User: The target is a DUF1795 domain-containing protein from Verrucomicrobiae.

Target sequence: MLRIKPRKGFLPDTQAGSVEGRFLGGKLYEVTVHYSDPEASAQMMDGRFEELRRQITAEQGKLTNNLQQRTVTDQFATKTRSFHREPVKGLFILLAFTEVEDLLRNKRDSKFSLIYRNDNMKEQILQALASPGK

Starting nanobody, numbered sequentially: QVQLVESGGGLVQAGGSLRLSCAASRSDAKLAYVGWYRQAPGKQRELVADIIGQRHMIYADSVKGRFTIARDNAKNTAYLQMNSLKPEDTAVYYCNAHPDFSTTSSLWGQGTQVTVSS

A model of the two together, with the target as the first chain:
Amino acid sequence: MLRIKPRKGFLPDTQAGSVEGRFLGGKLYEVTVHYSDPEASAQMMDGRFEELRRQITAEQGKLTNNLQQRTVTDQFATKTRSFHREPVKGLFILLAFTEVEDLLRNKRDSKFSLIYRNDNMKEQILQALASPGK
Amino acid sequence: QVQLVESGGGLVQAGGSLRLSCAASRSDAKLAYVGWYRQAPGKQRELVADIIGQRHMIYADSVKGRFTIARDNAKNTAYLQMNSLKPEDTAVYYCNAHPDFSTTSSLWGQGTQVTVSS
Repeated sequence: MLRIKPRKGFLPDTQAGSVEGRFLGGKLYEVTVHYSDPEASAQMMDGRFEELRRQITAEQGKLTNNLQQRTVTDQFATKTRSFHREPVKGLFILLAFTEVEDLLRNKRDSKFSLIYRNDNMKEQILQALASPGK
Repeated sequence: QVQLVESGGGLVQAGGSLRLSCAASRSDAKLAYVGWYRQAPGKQRELVADIIGQRHMIYADSVKGRFTIARDNAKNTAYLQMNSLKPEDTAVYYCNAHPDFSTTSSLWGQGTQVTVSS
């Protein structure tokens, strides 16, 4: 897994905490942008998430709402809502907001992620990461 | 509290088929990502196939056309259908799952041995 520093851009400049890439056979097929802010309230993070969802909707079209997911482990309870779209064949976009409760520390955190996948490891993903050019 | 339970491994002749299963131990545990990995002796663990969401799948080139990953949300189970097995497919197969899309909450199964005889 490759991790790179987020670029400033159209999105809120509030804590794109990391960017990760998944590779298969040396080819990039998934990019994930993680957003977190330990100092932000859940309400603030929800507002930032909804703004990003609005922007992605404007650029890529209406996202389909998925069923909410819940998971409990020994340390964590999570609740996730997510939205997805395949704007063209082979390109998959997923936007997910997760509330995490640390059961051992009795703390809650809200975070969200934007995931792009491309079956063909497309130049479109690489171009989006590399430059504001065409 | 949530455990991944793997099954379906075993010994099979080359050209045969096996179906691996990965089930979450709790019915209310929904998984956002499921991936199958394998590790042969002396080799690094490698991705075989994964699925994100309901129907977006990625496959390693060495298994394309032979293996199919699928999920059954009603049973909270993911499957790896392995057809046309080759001795090179011999490995311990691991299920990896994430309850959300964060890398900090991943779960791993214990692994299941697949042995393909020539």

Model: All structures and binding effects discussed here are computed predictions rather than measurements.

User: Is the nanobody variant A29G/D50N worth synthesizing for tighter binding?

Model: No, it probably binds far worse than the starting nanobody, which remains the working design. Binder D50 forms a salt bridge with target R117 and hydrogen-bonds to target Y29, while binder A29 only grazes target T71. The variant cannot be placed reliably. Losing the charge is a plausible cause, but neither substitution is isolated.

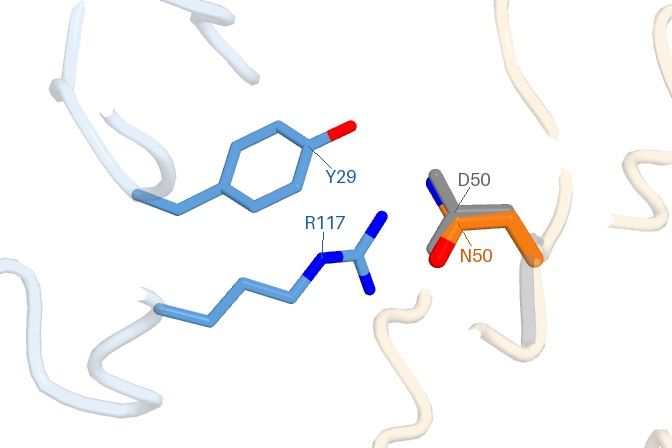
D50N overlaid on the earlier pose, with the old side chain gray, the new one orange, and target Y29 and R117 blue. Throughout, dashed lines are the polar contacts of just the one model drawn; the description keeps to bonds found in a majority of the models.

User: Is it correct that F101L outperforms the working design?

Model: Correct, it is predicted to bind better and is kept. In CDR3, phenylalanine rests against target L94, A96 and I115. Leucine retains the first two and adds a backbone hydrogen bond to target S113. A smaller hydrophobic side chain may let the loop settle more comfortably.

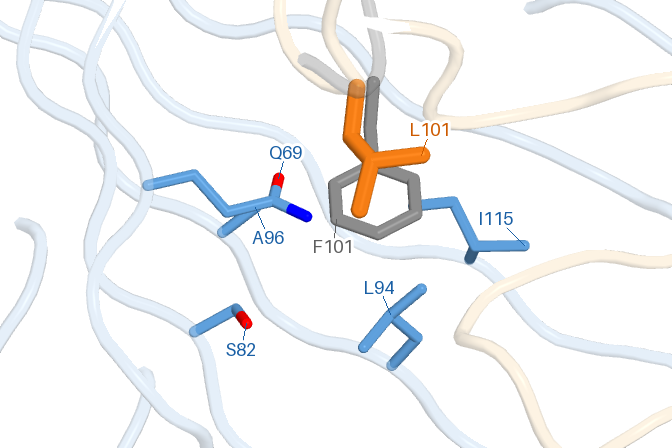
F101L beside target L94, A96 and I115.

User: Does adding G53L/P99L outperform the working design?

Model: Yes, modelled binding improves, and both carry forward. In CDR2, L53 packs against target L94, which glycine hardly reached. In CDR3, L99 gains packing and a backbone hydrogen bond with target T71, where proline had no stable contact. Binder Y33 also gains hydrogen bonds to target E30 and R117. Either substitution could be responsible.

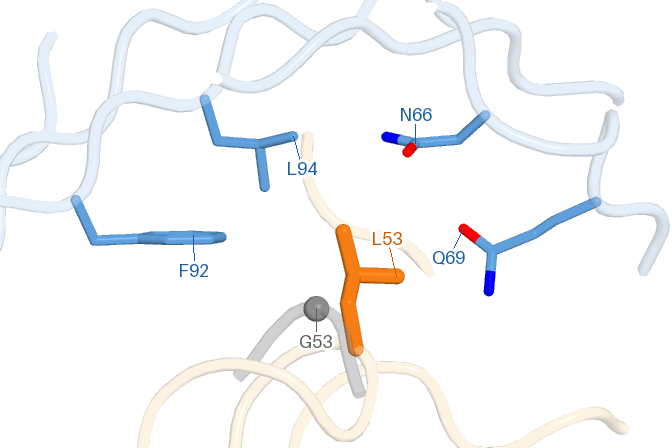
G53L near target F92 and L94.

User: What is the net effect of L53T?

Model: A predicted loss, so L53 stays. Threonine only brushes target F92 and L94, and binder Y33 loses its bonds to target E30 and R117. This hydrophobic patch seems to suit leucine's longer, nonpolar side chain.

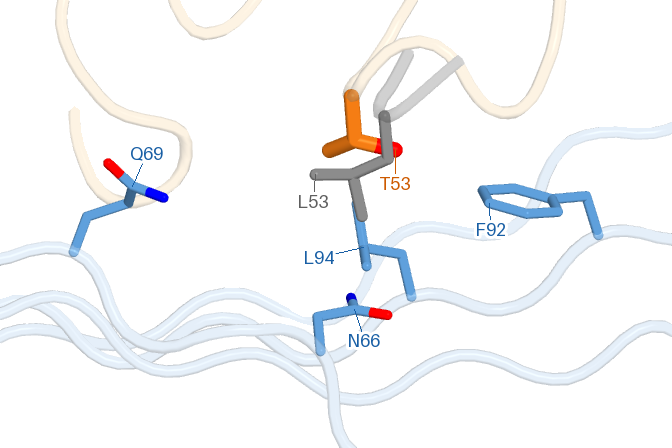
L53T near target F92 and L94.

User: Is D28R/Y33V worth making for tighter binding?

Model: No, it is expected to bind worse and is dropped. In CDR1, valine cannot make tyrosine's hydrogen bonds to target R22, E30 and R117. Binder R28 also loses the backbone pairing that D28 had with target V72. Both losses may matter.

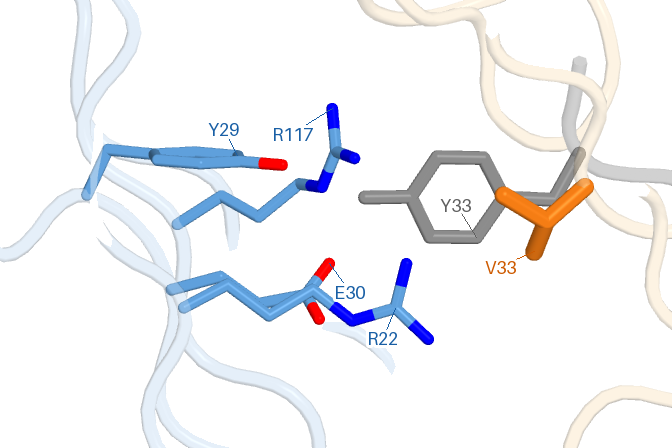
Y33V with target R22, E30 and R117.

User: Is it fair to say Y33S/L53Y beats the working design?

Model: No, it is predicted to fall far behind. Serine loses Y33's polar network, while Y53 trades packing on target L94 for packing and a hydrogen bond with target Q69. Binder L99 also loses its bond to target T71. The new contacts apparently cannot compensate.

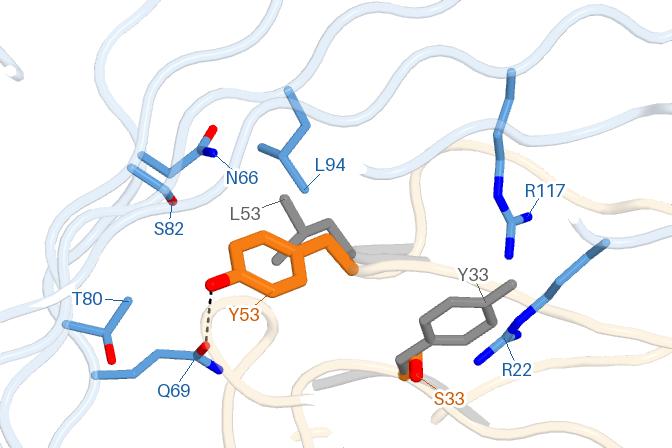
L53Y and Y33S with target R22, Q69, L94 and R117.

User: Does Y33S/L101S outperform the working design?

Model: No, it underperforms in the prediction. The pose shifts, and S33 does hydrogen-bond to target R22 and E30, though without tyrosine's packing or its bond to target R117. Small, polar S101 gives up target L94 and A96, so lost hydrophobic contact may contribute.

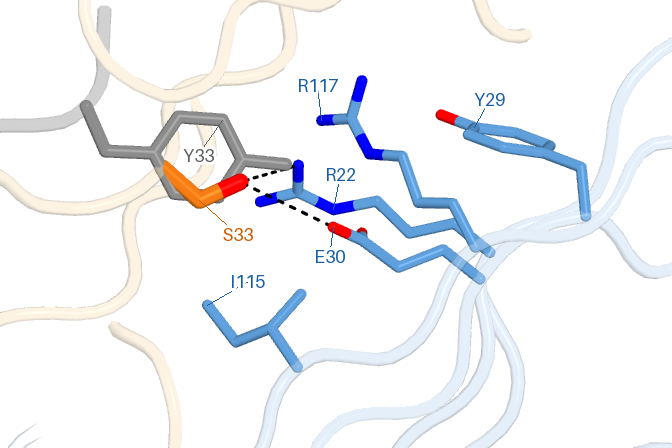
Y33S with target R22, E30 and R117.

User: What is the net effect of D28T/D50S/R55Y?

Model: A large predicted loss, with no reliable placement. In the working design, D28 pairs with target V72's backbone, D50 makes the salt bridge to target R117, and R55 lies against target H84 and F92. Removing D50's charge is again suspect, though not separable from the other changes.

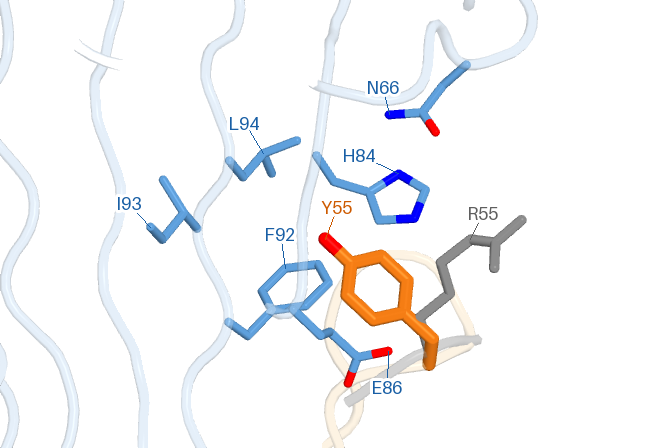
R55Y overlaid on the earlier pose, near target H84, E86 and F92.

User: Is K30N/R55D worth synthesizing?

Model: Probably not; predicted binding looks unchanged, so neither is kept. In CDR1, N30 hydrogen-bonds to the backbone of target R70, which lysine only skimmed. In CDR2, D55 loses target H84 and F92, but binder L53 picks up both, perhaps compensating.

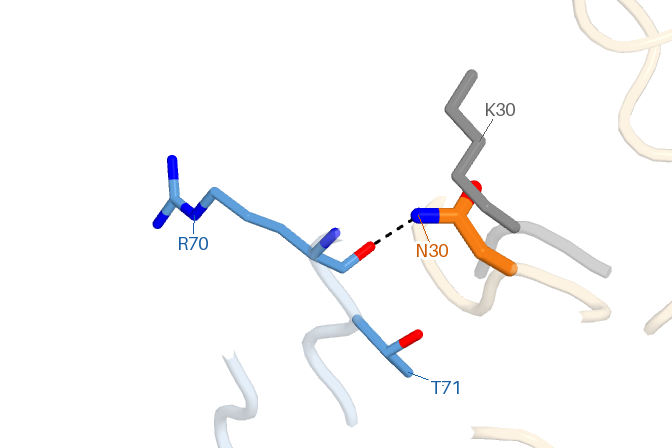
K30N beside target R70 and T71.

User: Is it correct that S102T/T103S outperforms the working design?

Model: Correct, computed binding improves, and both CDR3 substitutions are adopted. T102 keeps serine's hydrogen bond to target T98 and contact with target K111, and extends its packing to target A96, T98, F112 and S113. Binder position 103 stays marginal. Threonine's extra methyl group is a plausible explanation, although it is not tested alone.

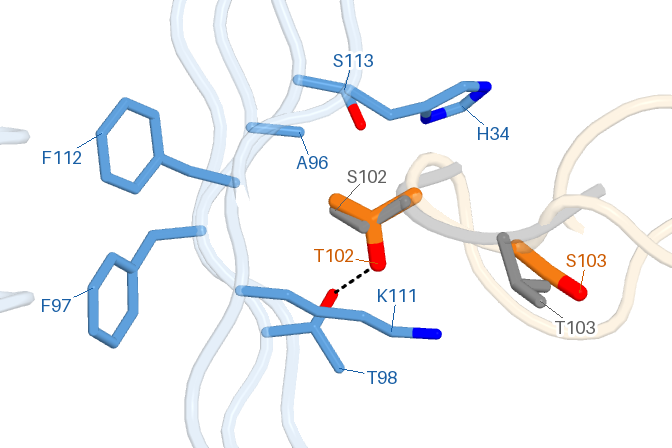
S102T and T103S with target H34, A96, T98 and K111.

User: Does H56R/I58T outperform the working design?

Model: No, it is predicted to do far worse, and no dependable pose emerges. In CDR2, H56 lies against target F92 and hydrogen-bonds to target R117, while I58 contacts target Y29 and D119. Arginine might repel target R117, and threonine offers less nonpolar surface.

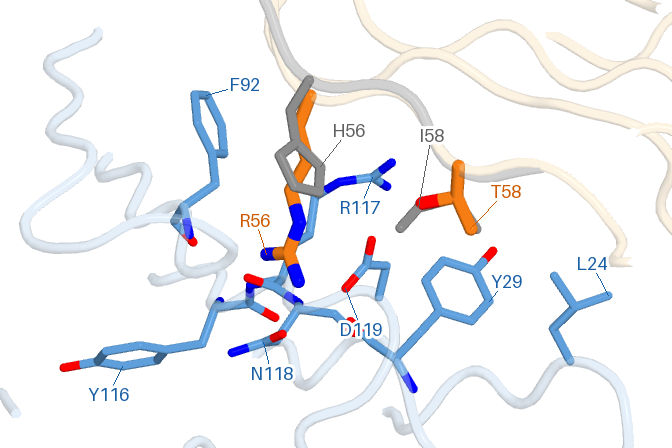
H56R and I58T overlaid on the earlier pose, with target Y29, F92, R117 and D119.

User: What does D28T/A29S/H98K do to binding overall?

Model: It gives a predicted gain, and all three are kept. T28 preserves the backbone pairing with target V72 and adds another hydrogen bond there. S29 hydrogen-bonds to target T71, which alanine scarcely met. In CDR3, K98 exchanges histidine's bond to target R22 for a salt bridge with target E20, despite sitting near that arginine's positive charge. Their individual contributions are unresolved.

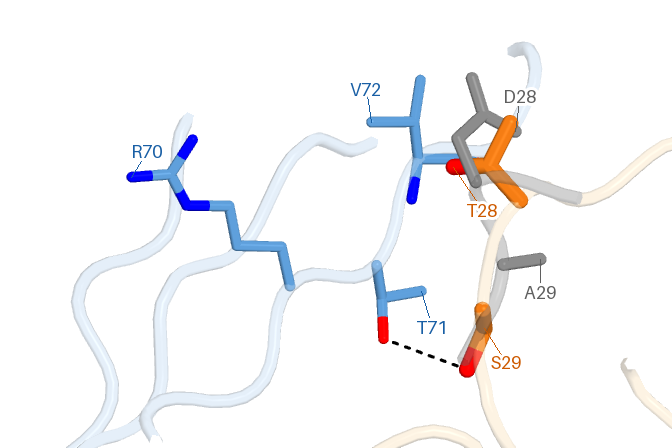
D28T and A29S beside target R70, T71 and V72.

User: Is R26Y/T104P worth making for tighter binding?

Model: Probably not; modelled binding is similar, so the working design stands. CDR1 position 26 is peripheral either way, and proline loosens CDR3's contact with target H34. Binder D100 gains a salt bridge to target K111, possibly offsetting lost packing at binder L101 and lost backbone pairing at binder T28.

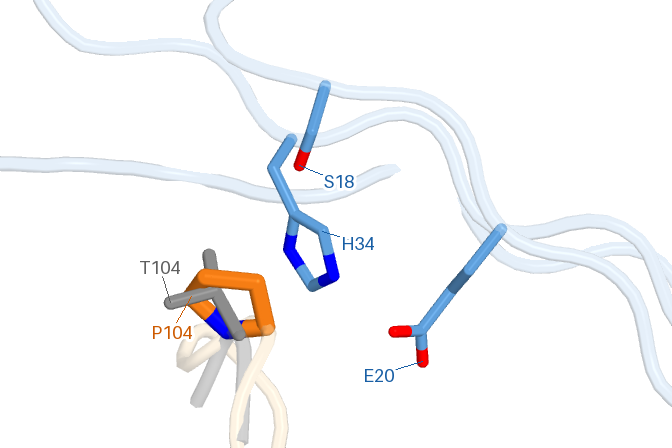
T104P near target S18, E20 and H34.

User: Is it accurate to say Y33Q/R55F/T102S beats the working design?

Model: No, predicted performance is on par, and none is adopted. Q33 keeps tyrosine's contacts with target R22 and adds a bond to target E30. F55 covers target H84 and F92 as arginine did. S102 packs less than threonine but still bonds to target T98. Gains and losses may cancel.

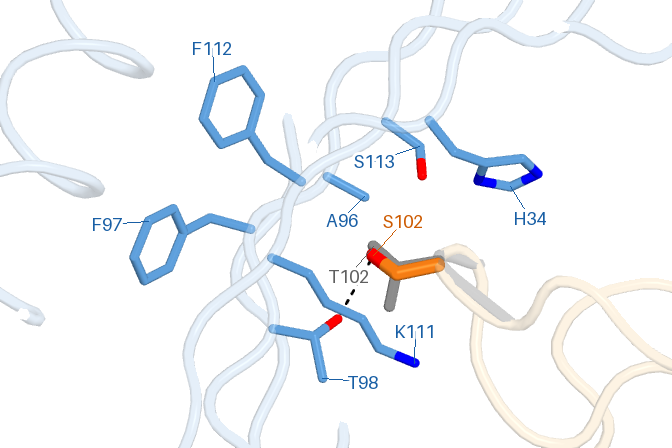
T102S with target A96, T98 and K111.

User: Does L101D/T102P outperform the working design?

Model: No, it is expected to bind far worse. D101 leaves target L94, A96 and I115, and P102 loses all of threonine's steady contacts. Burying a charge on that hydrophobic patch is probably costly, and proline lacks the hydroxyl and may distort the loop.

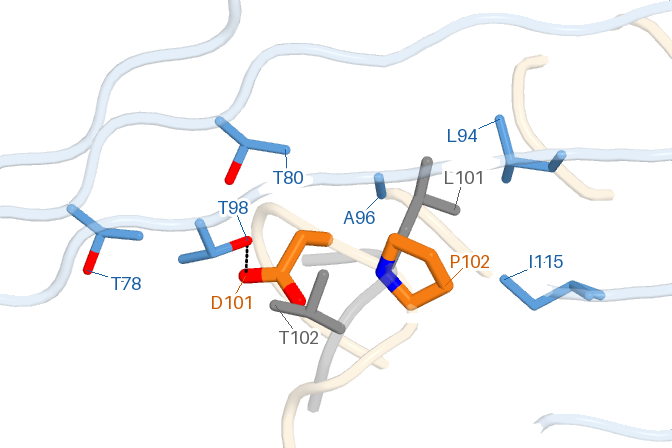
L101D and T102P, with the old binder overlaid on the new pose, near target L94, A96, T98 and I115.

User: Which design is best overall, and what does this target want?

Model: The best carries D28T, A29S, G53L, H98K, P99L, F101L, S102T and T103S, and is predicted to bind far better than the start, with a confidently modelled interface.

Final sequence: QVQLVESGGGLVQAGGSLRLSCAASRSTSKLAYVGWYRQAPGKQRELVADIILQRHMIYADSVKGRFTIARDNAKNTAYLQMNSLKPEDTAVYYCNAKLDLTSTSSLWGQGTQVTVSS

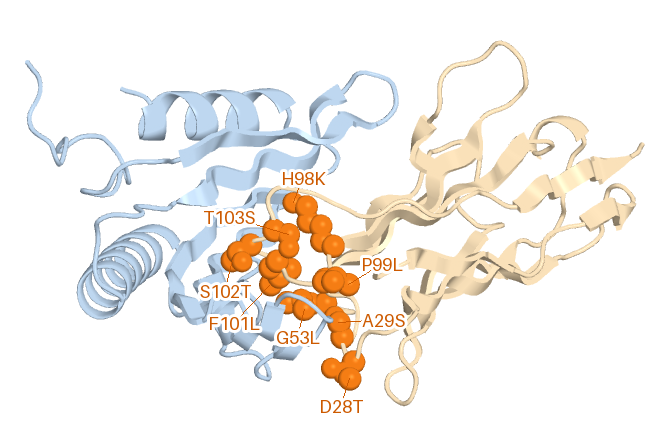
The final complex, with the target pale blue, the binder pale orange and side chains that differ from the start as orange spheres.

The predictions favor hydrophobic coverage of the target's strands around F92, L94, A96 and I115, supplied by binder I52, L53 and L101, with a small hydroxyl side chain at 102 bonding to target T98. They also favor keeping binder D50, H56 and I58 around target Y29 and R117, and a long hydrogen-bonding residue at 33, tyrosine or possibly glutamine, facing target R22. Binder T28, S29 and L99 hydrogen-bond along target T71 and V72, while positively charged binder K98 meets target E20.

They disfavor threonine at binder position 53. Judging only from combined substitutions, they also argue against neutralizing D50, replacing H56 and I58 with arginine and threonine, putting valine or serine at 33, making 101 polar or charged, and placing proline at 102.